Q: What is the target?

A: It is L-isoleucine-4-hydroxylase from Pseudomonadota, possibly just one domain of the enzyme.

Q: The partner is a 64-residue minibinder, and these are the sequences.

Target: MTDIAILGDRLTKDHHYAIDIHQFRVKTQSGRESPTTSGIHQDGQDWIFMHFIHSHNTEPVISEVHATADEAPPLLHTALEYFLETLIINDKRLYHRASNVRQISPTNMAYRDLLLVTFRQLPEQQKS

Starting binder: MPIVFGEKNSAKALAEILKALKKFDIKLIRLTDDGKLQLIFAYNIDTKSVFRFDDKKKVFEVER

In silico complex, binder last:
Amino acid sequence: MTDIAILGDRLTKDHHYAIDIHQFRVKTQSGRESPTTSGIHQDGQDWIFMHFIHSHNTEPVISEVHATADEAPPLLHTALEYFLETLIINDKRLYHRASNVRQISPTNMAYRDLLLVTFRQLPEQQKS
Amino acid sequence: MPIVFGEKNSAKALAEILKALKKFDIKLIRLTDDGKLQLIFAYNIDTKSVFRFDDKKKVFEVER
């Protein structure tokens, strides 16, 4: 992911950041829901990079970015469907939600893989 | 503001492209079939500026 690394390097050169990386698979199974059931929210980060990796047997999962946590028309309403398609959000200023993962065919498990990279700015007291 | 992976740019032009990417509060980037990165959507919350790639015209459109 050379372009993401380049962007991350530019961000970290201006400031000190804690960077967290999570590989994330959401499955559709009885009694389990996607993390999006909690509504429109922030994760408490400065920047979030959501990288789409792969899905199997899923209807498109809709990503929304909102100006507030209230139900209102989103600023962006899109499905991440292309390998390495990336949504970057200022998580200090904007809110987000993703729709639940739903099966196309009931005979197979459905899953969606996402790579989540988050940046949280550190206080200036931390020196390199 | 098209971003094309693999394009050779001067250091100054590259710096301007990176500044533009940092300028936006939302960025949606897609990897094209030929391996290039394309900015699909960008939004600046302060100016309310919307940049959207129109795939039919192959251009970016500015919306208000």

Where do they meet?

A: The binder's first strand pairs with a target strand through backbone hydrogen bonds to Thr86, Ile88 and Asn90. Around it, the target offers hydrophobic side chains such as Leu75, Leu76 and Tyr82, the charged Glu85 and Arg93, and a helical stretch near its N-terminus. All structures and changes in binding here are computed, and none is confirmed by measurement.

Q: The starting binder is the baseline. Its loop residue Asp46 forms a salt bridge with the target's Arg93. Does D46F leave binding unchanged?

A: No, predicted binding drops sharply, and the baseline stays. The candidate has no reliable placement on the target. The lost charge or the bulky ring in a loop could be responsible.

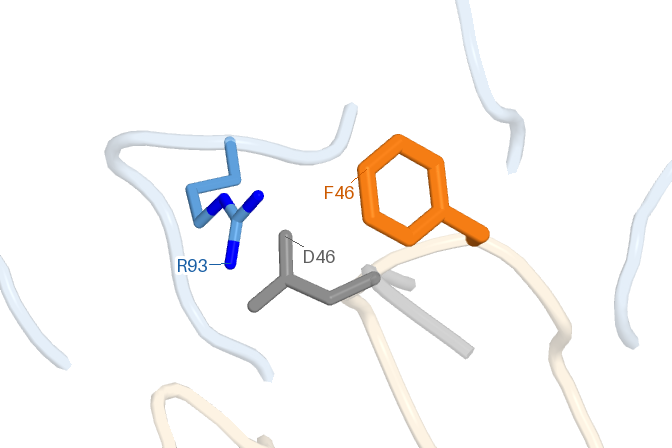
D46F is overlaid on the baseline pose near Arg93, with the old side chain gray, the new one orange and target residues blue. In every panel, a dashed line is a polar contact in that particular model; the text goes by what most predictions agree on, which may be fewer bonds.

Q: The binder's helix residue Leu18 rests against the target's Arg10. L18F: keep or toss, binding-wise?

A: Either; predicted binding is about the same, so Leu18 stays. Phenylalanine makes no consistent target contact, suggesting that the original contact contributes little.

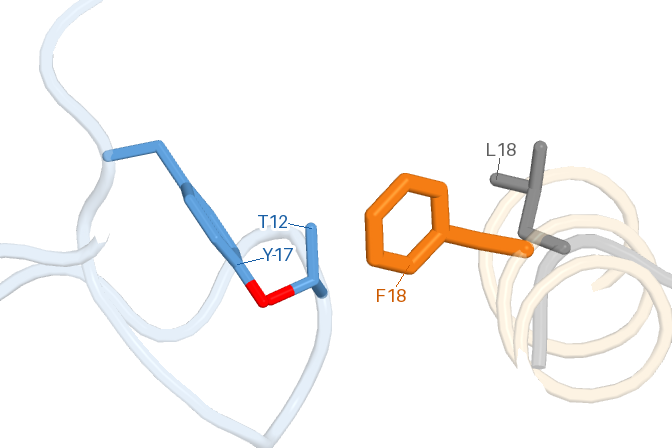
L18F is shown near the target's Thr12 and Tyr17, with the old binder overlaid on the new pose.

Q: The binder's loop residue Lys22 touches the target's Leu11, and Tyr43, in its second strand, touches Leu75. Do K22L and Y43E together make a better binder?

A: No, a much worse one by prediction, with no dependable pose, and both are dropped. Putting a charge beside a leucine may be costly, but the two effects cannot be separated.

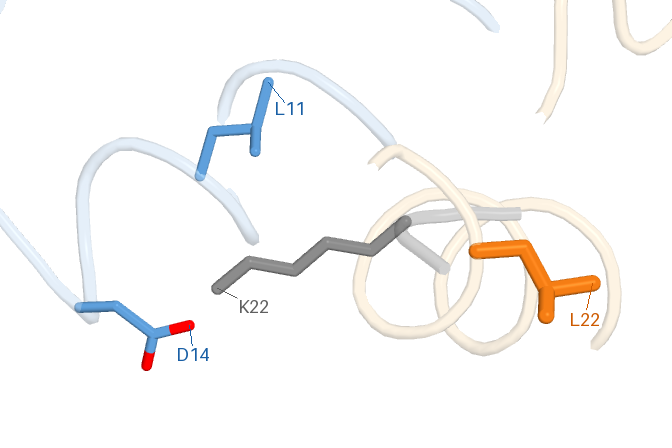
K22L is overlaid on the baseline pose near the target's Leu11 and Asp14.

Q: Arg30, in the binder's first strand, lies against the target's Tyr82 and forms a salt bridge with Glu85. Does R30G leave binding unchanged?

A: No, computed binding falls steeply, so Arg30 stays. The pose becomes uncertain. Glycine has no side chain to cover Tyr82, and its flexibility may also loosen the strand.

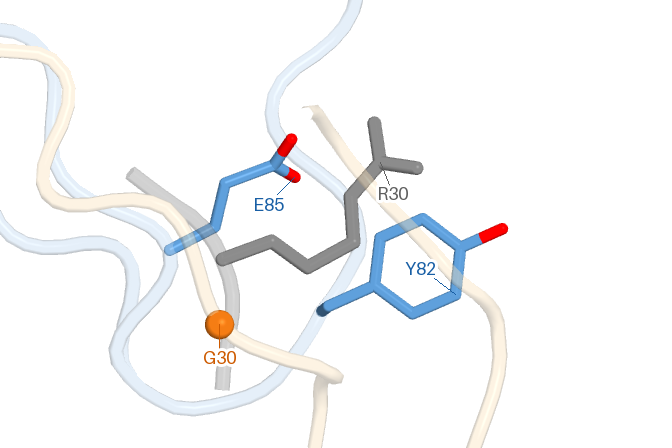
R30G is overlaid on the baseline pose beside the target's Tyr82 and Glu85.

Q: Next along that strand, Leu31 contacts the target's Leu84. L31N: keep or toss?

A: Either; binding is predicted to be about level, and the baseline stands. The pose shifts, and asparagine hydrogen-bonds to the backbone of the target's Phe83, perhaps offsetting the lost hydrophobic contact.

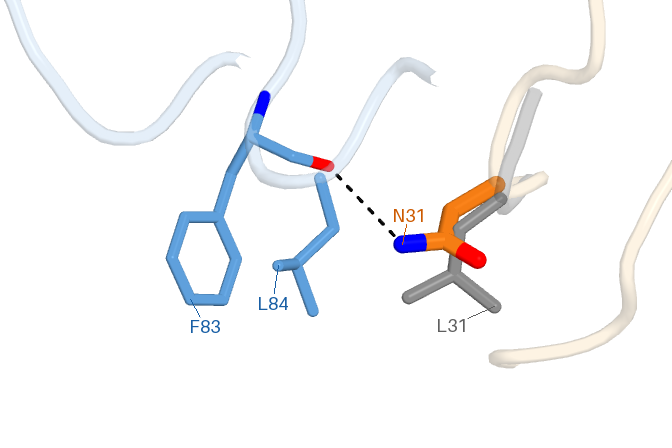
L31N is shown with the target's Phe83 and Leu84.

Q: Back at the binder's Arg30, with its contacts to the target's Tyr82 and Glu85, does R30E make a better binder?

A: No, a far worse one in the predictions, and it is discarded. No trustworthy pose emerges. Glutamate probably repels Glu85 and offers less surface to Tyr82.

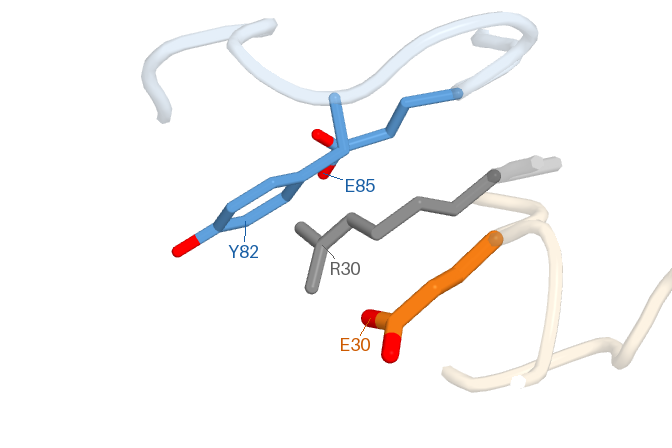
R30E is shown with the target's Tyr82 and Glu85.

Q: Asp25, in the binder's first strand, touches the target's Asn90, hydrogen-bonds to it through both backbone and side chain, and forms a salt bridge with Arg93. Does D25N leave binding unchanged?

A: No, expected binding goes far down, so Asp25 stays. The binder has no clear placement. Asparagine is nearly the same shape but neutral, which suggests that the negative charge facing Arg93 matters.

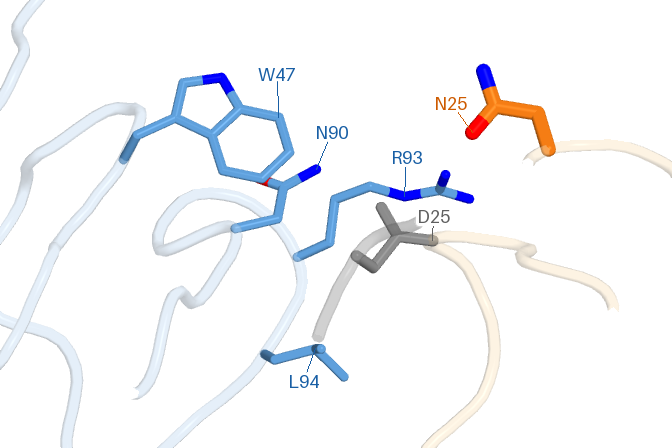
D25N is overlaid on the baseline pose among the target's Trp47, Asn90, Arg93 and Leu94.

Q: The binder's loop residue Phe5 leans on the target's Asp3. F5L: keep or toss?

A: Either; modelled binding is essentially unaffected, and Phe5 remains. Leucine has no lasting target contact. A hydrophobic ring against a charged residue probably offers little to lose.

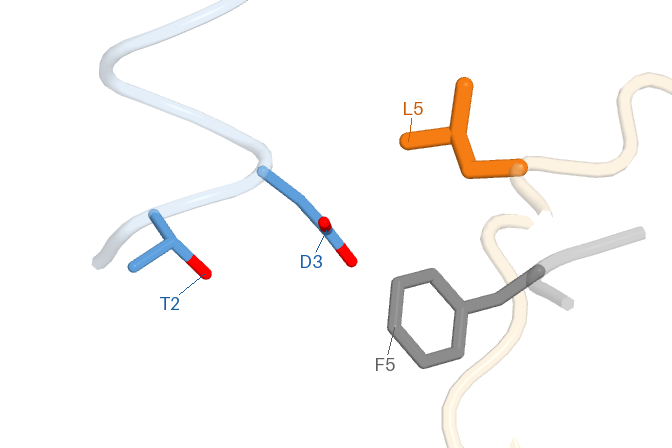
F5L is shown near the target's Thr2 and Asp3.

Q: The binder's Ile29 pairs with the target's Thr86, backbone to backbone. Does I29V make a better binder?

A: No, it is predicted to be much the same, and the baseline holds. Valine retains the hydrogen bond, as expected for a contact that uses no side-chain atoms.

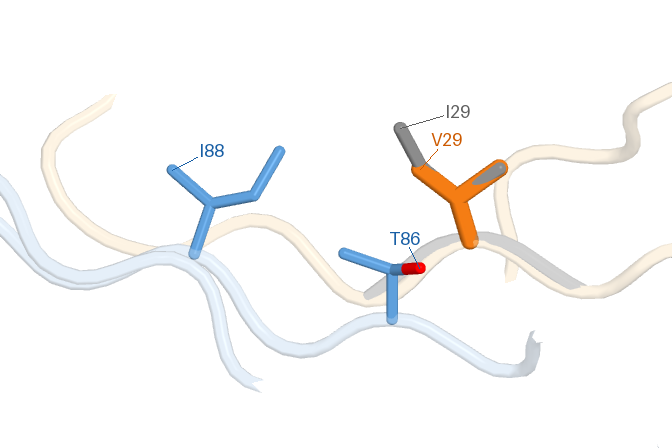
I29V is shown with the target's Thr86 and Ile88.

Q: The binder's Lys27 touches the target's Ile88 and pairs with its backbone, while Arg30 meets Tyr82 and Glu85. Do K27V and R30W together leave binding unchanged?

A: Yes, roughly unchanged by prediction, and neither is adopted. Valine keeps both Ile88 contacts, while tryptophan lies against Tyr82 without a salt bridge. The binder's Leu14 gains contact with the target's Ile6, and its Leu28 loses Glu85. A large side chain covering Tyr82 may be enough, although valine could be compensating.

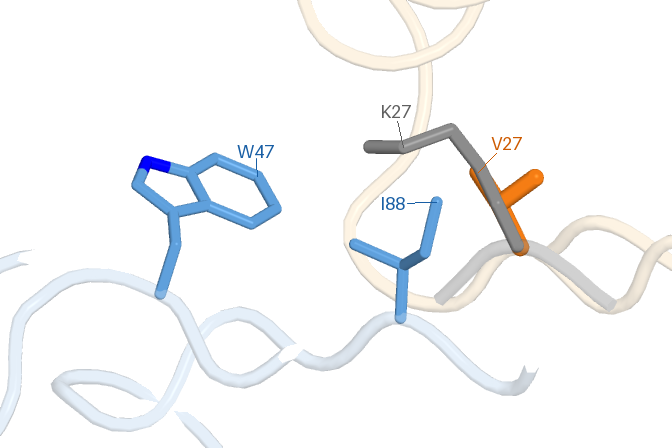
K27V is shown with the target's Trp47 and Ile88.

Q: The binder's Leu31 touches the target's Leu84, and its loop residue Ile45 touches Arg93 and Leu94. L31P with I45P: keep or toss?

A: Keep; predicted binding improves, making this the baseline. Pro31 still meets Leu84, and Pro45 retains only Arg93. The binder's Asp25 gains contact with the target's Leu94, while its Leu28 loses Thr78 and its Asp46 loses the Arg93 salt bridge, which therefore looks dispensable. Proline may stiffen the backbone in a useful shape, but neither substitution can be credited alone.

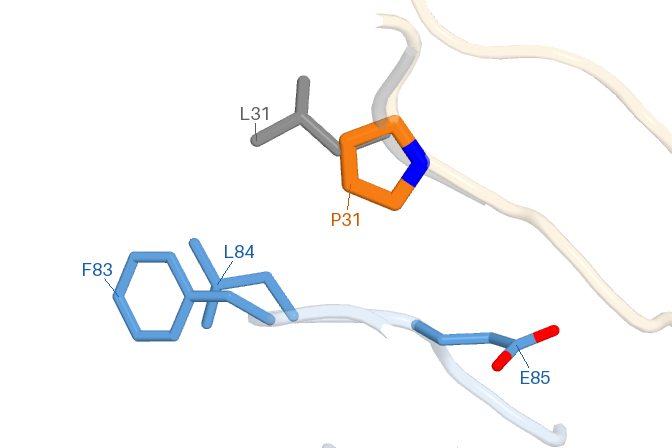
L31P is shown with the target's Phe83, Leu84 and Glu85.

Q: Phe41, in the binder's second strand, sits against the target's Leu76. Does F41L make a better binder?

A: No, a worse one as modelled, so Phe41 stays. Leucine still reaches Leu76, but probably covers this hydrophobic spot less fully than the broad ring.

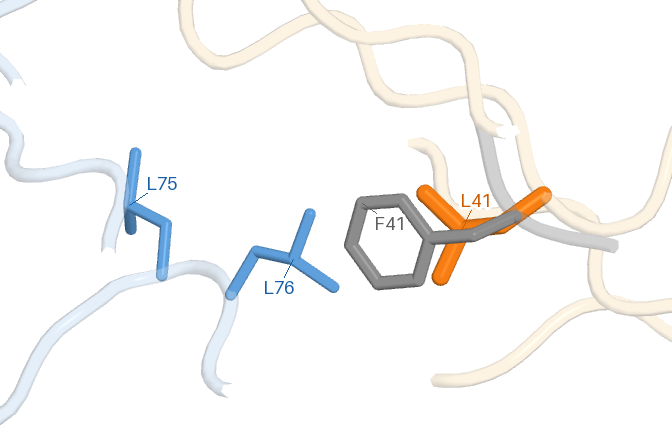
F41L is shown with the target's Leu75 and Leu76.

Q: Ser10, in the binder's helix, has no consistent target contact. Does S10R leave binding unchanged?

A: No, predicted binding goes up, and S10R joins the baseline. Arginine touches the target's Asp3 and Leu84, forms a salt bridge with Asp3, and hydrogen-bonds to His51, Thr86 and the Leu84 backbone. Its length spans a gap that serine cannot, though the gain may come from size or helix stability as well as these bonds.

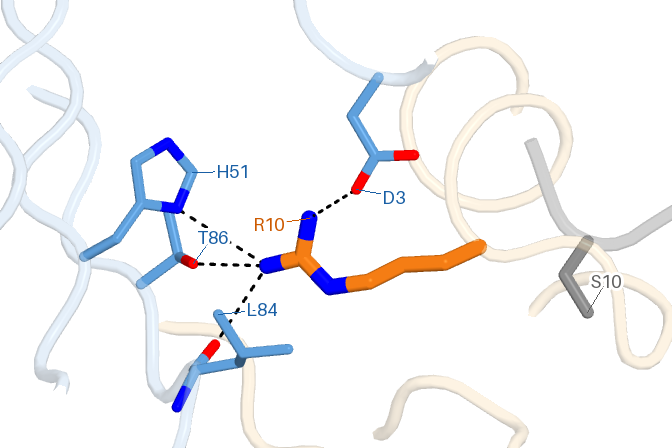
S10R is shown among the target's Asp3, His51, Leu84 and Thr86.

Q: The binder's Ile29 still pairs with the backbone of the target's Thr86. I29A: keep or toss?

A: Either; computed binding hardly moves, and Ile29 remains. Alanine preserves the hydrogen bond, and the binder's Pro31 picks up contact with the target's Glu85. Again, the backbone seems to do the work here.

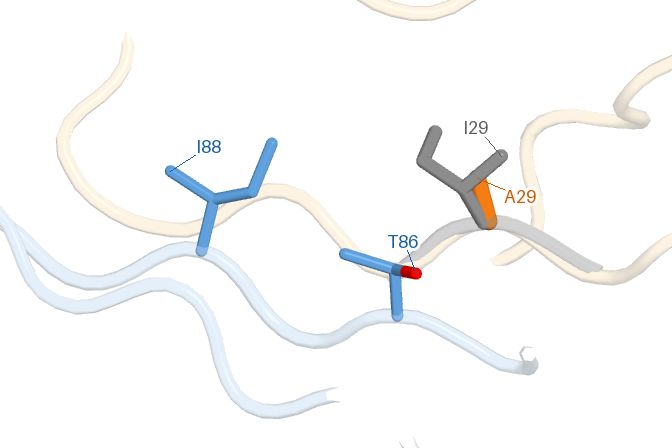
I29A is shown with the target's Thr86 and Ile88.

Q: The binder's Arg10 engages the target's Asp3, His51, Leu84 and Thr86. Does R10W make a better binder?

A: No, it is about equal in the predictions, so arginine stays. Yet tryptophan holds no regular target contact. The contacts do not explain this result, and it cautions against treating arginine's network as essential.

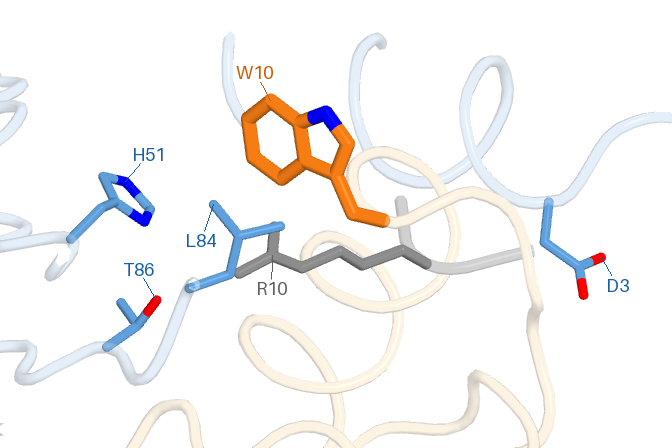
R10W is shown near the target's Asp3, His51, Leu84 and Thr86.

Q: The binder's Arg10 has that same network, and its Asp25 engages the target's Asn90, Arg93 and Leu94. Do R10G and D25Y together leave binding unchanged?

A: No, predicted binding goes down heavily, and both are rejected. The pose shifts, and glycine makes no stable contact. Tyrosine touches all three of aspartate's partners and keeps the backbone bond to Asn90, but loses the side-chain hydrogen bond and salt bridge. That echoes D25N, though glycine may also weaken the helix.

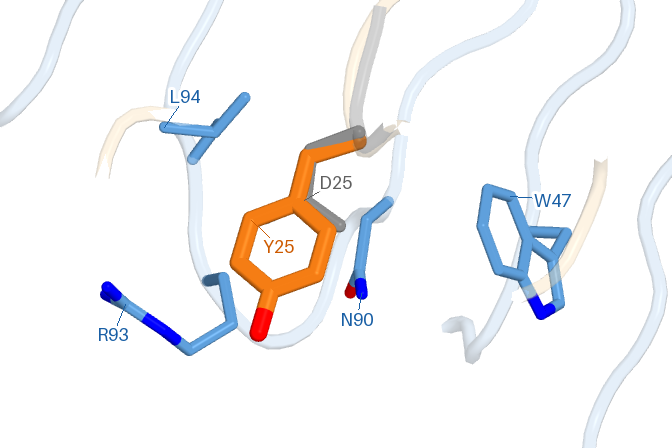
D25Y is shown among the target's Trp47, Asn90, Arg93 and Leu94.

Q: The binder's Ile29 pairs with the target's Thr86, and its Arg30 touches Tyr82 and Glu85, forming a salt bridge with the latter. I29V with R30N: keep or toss?

A: Toss; expected binding worsens greatly, with no credible pose. Since I29V alone is neutral on the starting binder, suspicion falls on asparagine, which is uncharged and probably too short to cover Tyr82.

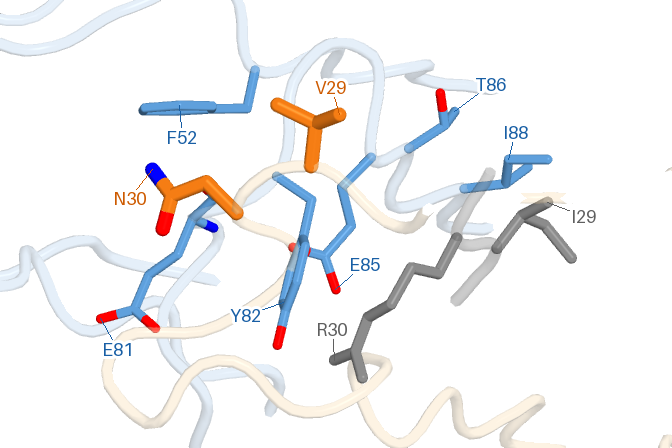
I29V and R30N are overlaid on the baseline pose near target residues including Tyr82, Glu85, Thr86 and Ile88.

Q: The binder's Arg30 has those same partners, and its Tyr43 now touches the target's Leu75 and Leu94. Do R30K and Y43W make a better binder?

A: No, a much worse one by prediction, so neither is kept. The placement is unreliable. Lysine preserves the charge but lacks arginine's flat end, and tryptophan may crowd the leucines; either could be the cause.

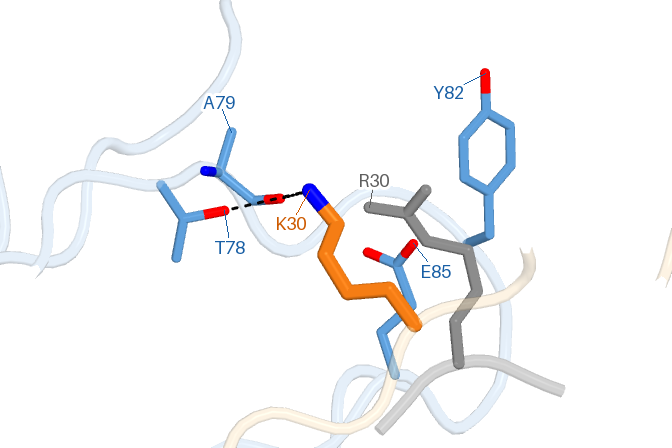
R30K is shown with the target's Thr78, Ala79, Tyr82 and Glu85.

Q: Lys36, in the binder's second strand, has no persistent target contact. Does K36R leave binding unchanged?

A: No, computed binding goes up, and this becomes the baseline. Arginine also stays clear of the target, so the contacts give no explanation. An effect on the binder's own fold is possible.

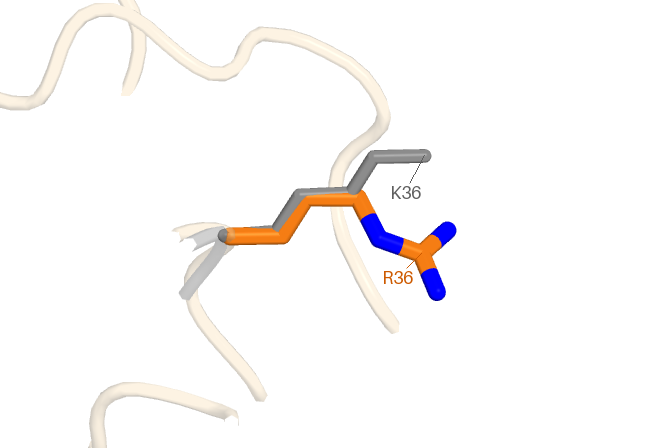
K36R is shown with no target residue close enough to be drawn.

Q: Which design is best overall?

A: That one, carrying S10R, L31P, K36R and I45P. It is predicted to bind far better than the start, with a confidently modelled interface.

Final binder: MPIVFGEKNRAKALAEILKALKKFDIKLIRPTDDGRLQLIFAYNPDTKSVFRFDDKKKVFEVER

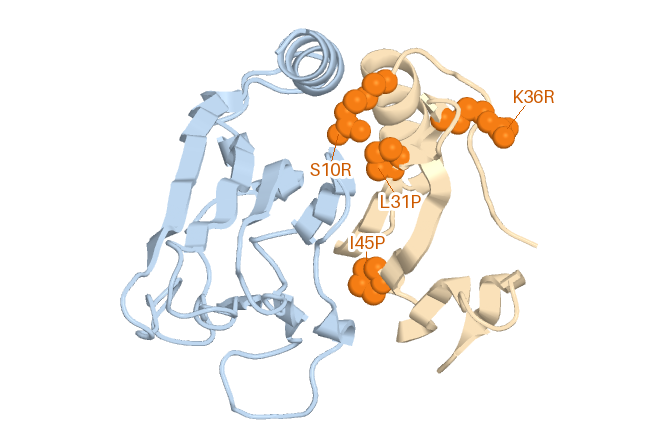
The final complex is shown with the target pale blue, the binder pale orange and the side chains that differ from the start as orange spheres.

Q: What does this target want from a binder?

A: The predictions favor a strand that pairs with the target's Thr86, Ile88 and Asn90 through binder positions 29, 27 and 25. Position 29 tolerates smaller side chains, but position 25 favors a negative charge facing the target's Arg93. Position 30 favors a large, flat-ended side chain against the target's Tyr82: arginine, which also pairs with Glu85, or possibly tryptophan.

Alongside, the modelled interface uses hydrophobic side chains at binder positions 26 and 28, Phe41 against the target's Leu76, and Tyr43 against Leu75. The predictions also favor prolines at 31 and 45 as a pair, arginine or tryptophan over serine at 10, and arginine at 36 for reasons unknown.

They argue against removing the charge at binder position 25, putting a small or acidic residue at 30, shrinking Phe41 or placing phenylalanine at 46. Both candidates that replace Tyr43 also fare badly, though each carries a second substitution.